The starting design is a 72-residue minibinder against dihydroneopterin aldolase from a Rhodospirillaceae bacterium. Its second strand pairs with a strand of the target, while its helix rests against a target helix. Every structure and binding effect described here is a computed prediction, not a measurement.

Target sequence: MADIVTKLFLEDLEVLVDIGIHDFEINKPQRLQISVSVSLDPAQIDDADEIGATFDYDFIRSEIKELVGSRRFNLQETLCRLILEKITIEKSVVGATVTTKKIDVYPDCAGVGVQMTYTA

Starting binder: MKKKKEVEVEVSQSGKTKKGKNITLTMYILGNKELEGDSEEEIEEKLEEFEEERRKEFRKRVEAIMKEILSQ

Binder residues Asn22, Thr24, Thr26, Tyr28 and Leu30 form backbone hydrogen bonds with target Thr119, Thr117, Gln115, Gly113 and Gly111, respectively. On the binder's helix, Arg61 forms a salt bridge with target Glu77, Ile65 leans on the same glutamate, and Ile69 meets target Arg81 and Met116. Each candidate mutates the best binder so far, called the baseline, and is compared with it.

The first candidate is N32Y, in the binder's third strand, where Asn32 grazes target Asp108 and Cys109. The predicted call is reduced binding. No reliable bound structure emerges, so the cause is uncertain, though a bulky ring may fit poorly beside this target loop.

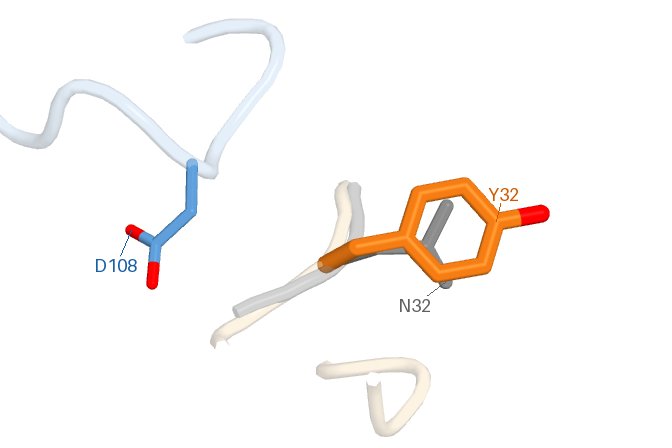
N32Y beside target Asp108, with the old side chain gray, the new one orange and the target blue. Each close-up shows one of several predicted models, with close polar atoms joined by dashes; the description keeps to bonds found in a majority of the models.

Y28H replaces a second-strand tyrosine that lies across target Thr99, Gly113 and Val114. This binder is predicted to engage the target less tightly than the baseline does. Its placement is uncertain, but the smaller, more polar histidine probably covers this patch less well.

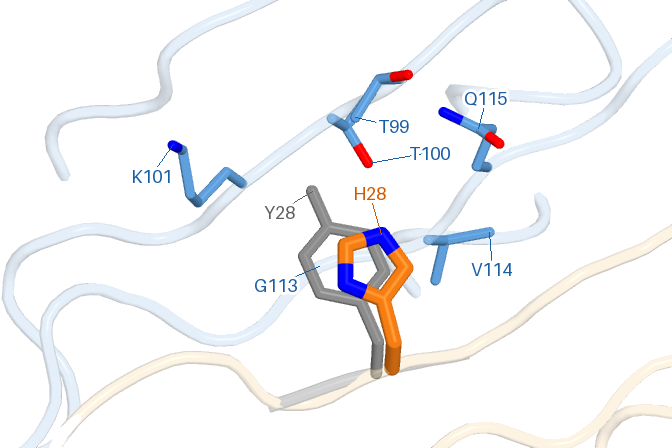
Y28H with target Thr99, Lys101 and Gly113 through Gln115.

On the same strand, Leu25 touches target Met116, and Met27 touches target Glu77 and Val114. If you make L25G and M27N together, predicted binding goes down. There is no dependable model of the complex. Lost hydrophobic packing is a plausible cause, but neither mutation can be blamed alone.

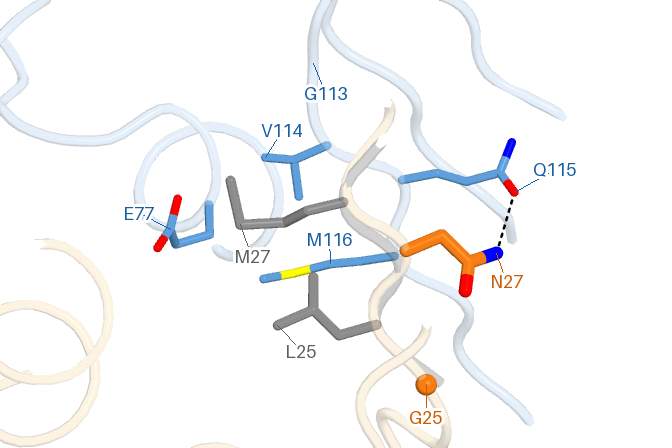
L25G and M27N with target Glu77, Val114 and Met116.

L25E with R61H changes both the leucine against target Met116 and the arginine paired with target Glu77. The prediction is essentially no effect on binding. Glu25 still contacts Met116 but brings a negative charge near Glu77, while His61 hydrogen-bonds to Glu77 and rests against it. Binder Met27 loses target Val114, and binder Asn22 loses a hydrogen bond to target Thr119. The new contacts may offset these costs, and the baseline stands.

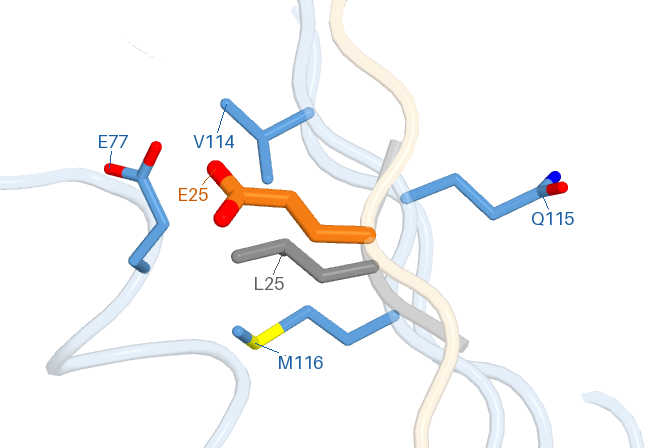
L25E with target Glu77 and Val114 through Met116.

Y28F removes the hydroxyl from the ring covering target Thr99, Gly113 and Val114. The modelled binder holds on about as tightly as the baseline. Phenylalanine keeps the same contacts, suggesting that the ring matters more than the hydroxyl. Tyr28 stays.

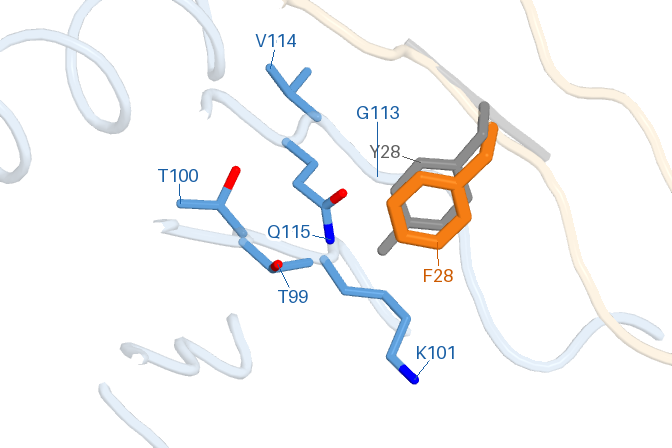
Y28F with target Thr99, Lys101 and Gly113 through Gln115.

Binder Thr26 pairs through its backbone with target Gln115. With T26L, computed binding goes down, and the binder cannot be placed with confidence. Threonine's beta-branched side chain favors a strand conformation, but that is at most a partial explanation.

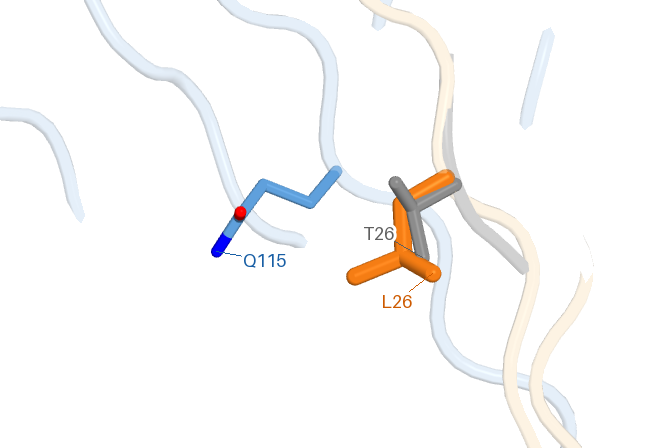
T26L beside target Gln115.

L30E alters the end of the paired strand, where Leu30 bonds to the backbone of target Gly111. The predicted call is greatly enhanced binding. Glu30 keeps that bond and adds a backbone bond to target Ala110, although binder Asn22 loses a bond to target Thr119 and binder Ile29 eases off target Val112. The strand end may settle differently, but backbone contacts alone do not explain so large a gain. This candidate becomes the baseline.

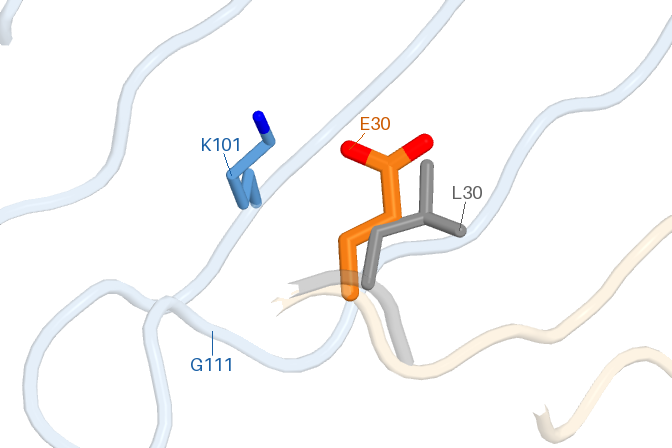
L30E with target Lys101 and Gly111.

E68R reverses a charge on the binder's helix, where Glu68 now forms a salt bridge with target Arg81. The resulting binder is expected to engage far less tightly than the baseline. No trustworthy pose is available, but replacing an attraction with repulsion between arginines is a likely cause.

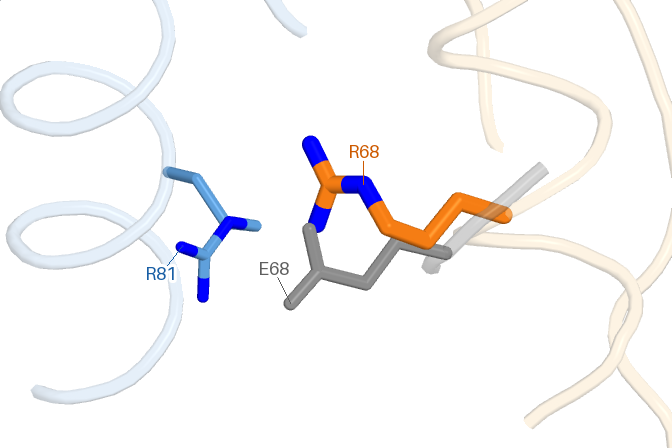
E68R beside target Arg81.

In the binder's third strand, Lys33 forms a salt bridge with target Asp108. If you make K33H, predicted binding stays put. Histidine hydrogen-bonds to the backbone of Asp108 instead, perhaps a fair exchange, and the baseline keeps its lysine.

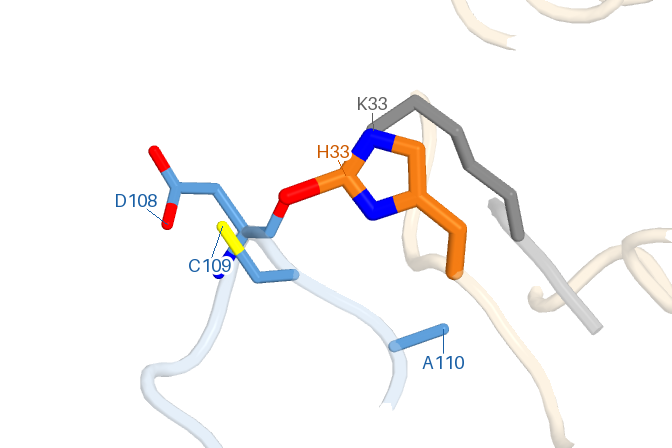
K33H with target Asp108, Cys109 and Ala110.

K21A and I29V together shorten side chains near opposite ends of the paired strand. Lys21 rests on target Tyr118, and Ile29 only brushes target Gly111 and Val112. The prediction is enhanced binding. Ala21 still touches Tyr118, and Val29 settles against target Ala110. Elsewhere, binder Lys33 gains a bond to the backbone of target Asp108, and binder Ile65 reaches target Met116. Smaller side chains may allow closer seating, though their separate effects are unknown. Both are carried forward.

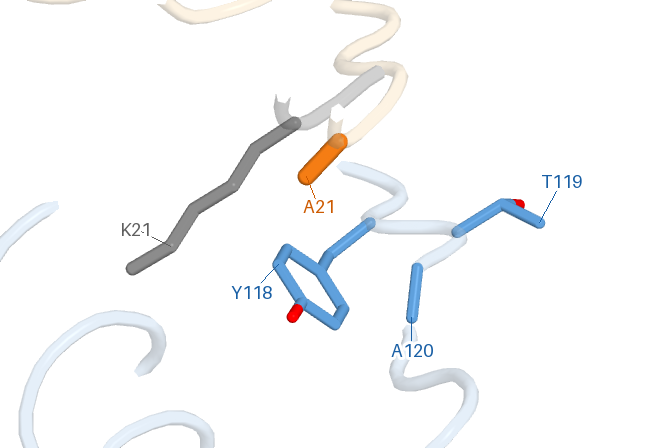
K21A with target Tyr118, Thr119 and Ala120.

Y28W enlarges the ring of a residue that, in this baseline, contacts target Gly113. The binder bearing it is predicted to engage more tightly. Tryptophan retains the backbone bond and spreads over target Thr99, Lys101, Gly113, Val114 and Gln115. Because glycine has no side chain, it probably leaves a hollow that a broad ring can fill. Trp28 joins the baseline.

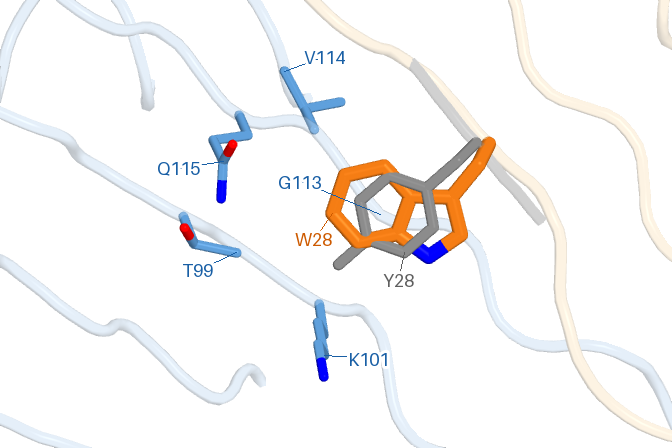
Y28W with target Thr99, Lys101 and Gly113 through Gln115.

Binder Leu25 still lies against target Met116, and Glu30 bonds to target Gly111. Make L25G and E30L together, and computed binding stays about level. Both new residues make only faint contact, while binder Val29 gains packing against Gly111. The contacts do not explain why undoing L30E costs so little here, so glutamate's benefit may depend on its surroundings. Neither mutation is kept.

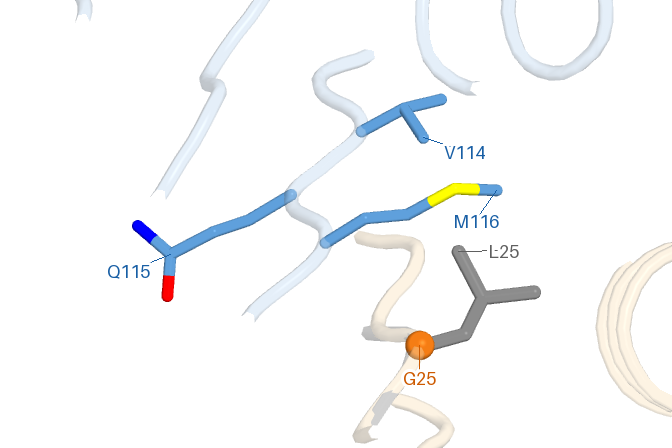
L25G with target Val114, Gln115 and Met116.

T26Q returns to the threonine paired with target Gln115. The predicted call is no real change in binding, and Thr26 stays. Glutamine preserves the backbone bond without being beta-branched, so polarity may better explain why it is tolerated where leucine is not.

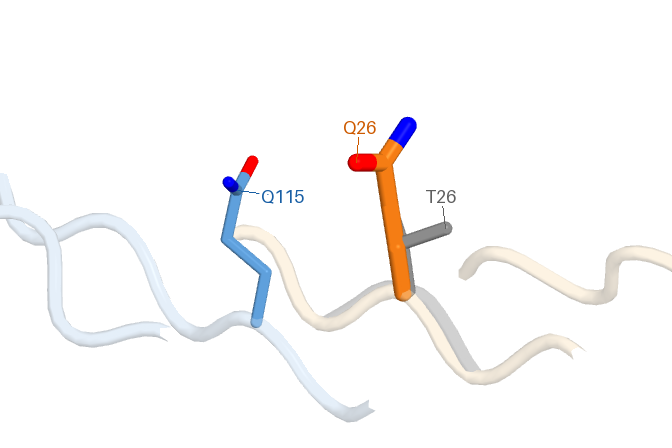
T26Q beside target Gln115.

F58I removes a ring on the binder's helix that touches target Val112. This candidate is modelled as binding about as tightly as the baseline. Isoleucine makes no lasting target contact, suggesting that the ring's packing adds little. The baseline is unchanged.

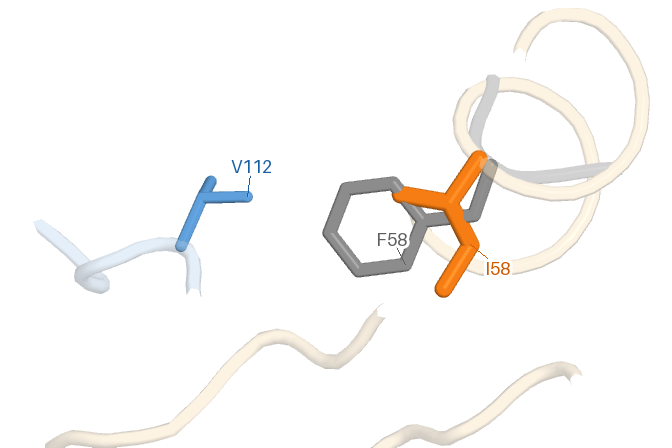
F58I beside target Val112.

At the binder's C-terminus, Gln72 skims target Arg81. If you make Q72Y, expected binding holds steady. Tyrosine also hardly reaches Arg81, so the position is probably too peripheral to matter much. Binder Glu30 picks up contact with target Lys101, but the mutation is not retained.

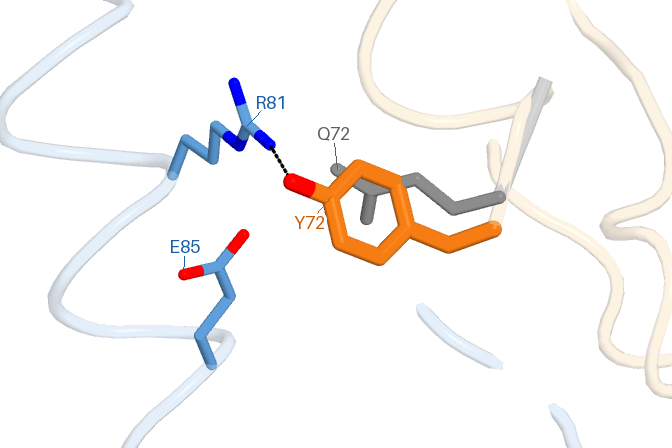
Q72Y with target Arg81 and Glu85.

W28T puts a small side chain in place of the ring spanning target Thr99, Lys101 and Gly113 through Gln115. The prediction is reduced binding. Only the backbone bond to Gly113 survives, which supports the idea that this site rewards a broad hydrophobic surface. Trp28 stays.

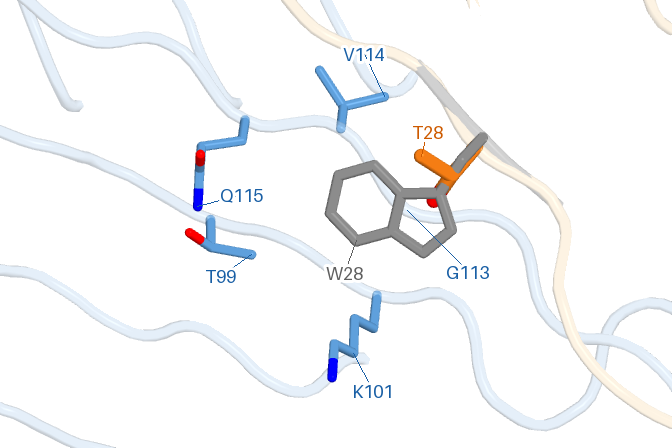
W28T with target Thr99, Lys101 and Gly113 through Gln115.

I23L with I65Y changes a strand residue resting on target Tyr118 and a helix residue touching target Glu77, Arg81 and Met116. The binder bearing both is predicted to engage about as tightly as the baseline. Leu23 keeps its contact, while Tyr65 additionally reaches target Leu75 and Thr78 and hydrogen-bonds to Thr78 and Arg81. Binder Leu25 gains packing against Glu77, but binder Arg61 loses its own, and binder Glu68 loses its salt bridge to Arg81. Gains and losses seem to cancel, and neither mutation is adopted.

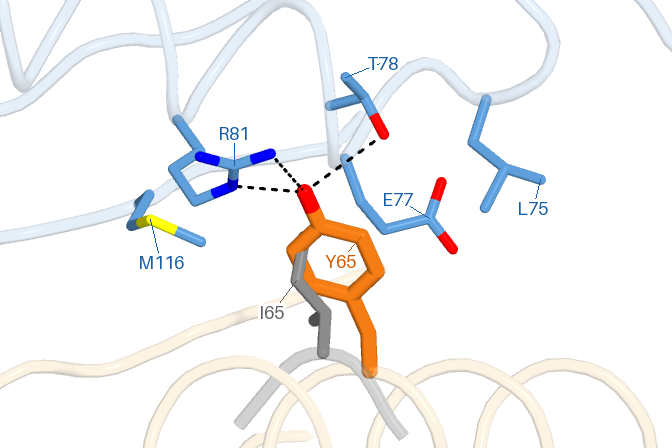
I65Y with target Leu75, Glu77, Thr78, Arg81 and Met116.

The best design overall carries K21A, Y28W, I29V and L30E. It has a confidently modelled interface and is predicted to bind far better than the start.

Final binder: MKKKKEVEVEVSQSGKTKKGANITLTMWVEGNKELEGDSEEEIEEKLEEFEEERRKEFRKRVEAIMKEILSQ

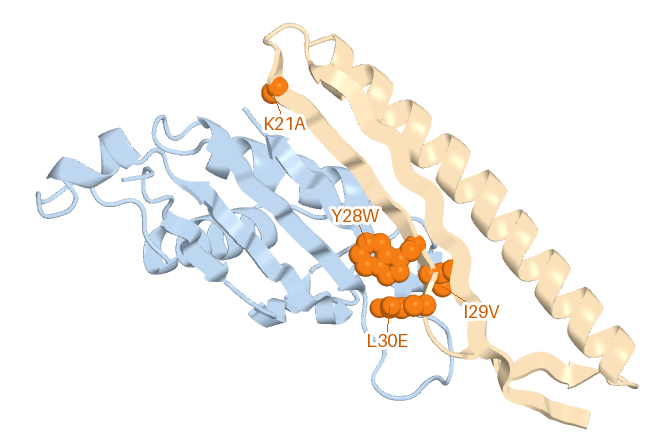
The final complex, with the target pale blue, the binder pale orange and side chains that differ from the start as orange spheres.

For this target, the predictions favor a binder strand whose even-numbered residues from 22 to 30 pair with the target backbone from Thr119 to Gly111. Binder position 28 does best with a large aromatic side chain over target Gly113: tryptophan leads, with tyrosine and phenylalanine behind. Position 26 accepts polar threonine or glutamine. Glutamate is favored at 30, though its advantage seems to depend on context, and alanine at 21 with valine at 29 is favored as a pair.

On the binder's helix, the favored arrangement places an acidic residue at 68 opposite target Arg81, a hydrogen-bond donor at 61 near target Glu77, and hydrophobic side chains at 65 and 69 against target Arg81 and Met116. The predictions argue against arginine at 68, histidine or threonine at 28, leucine at 26, tyrosine at 32, and stripping the hydrophobic side chains from 25 and 27 together.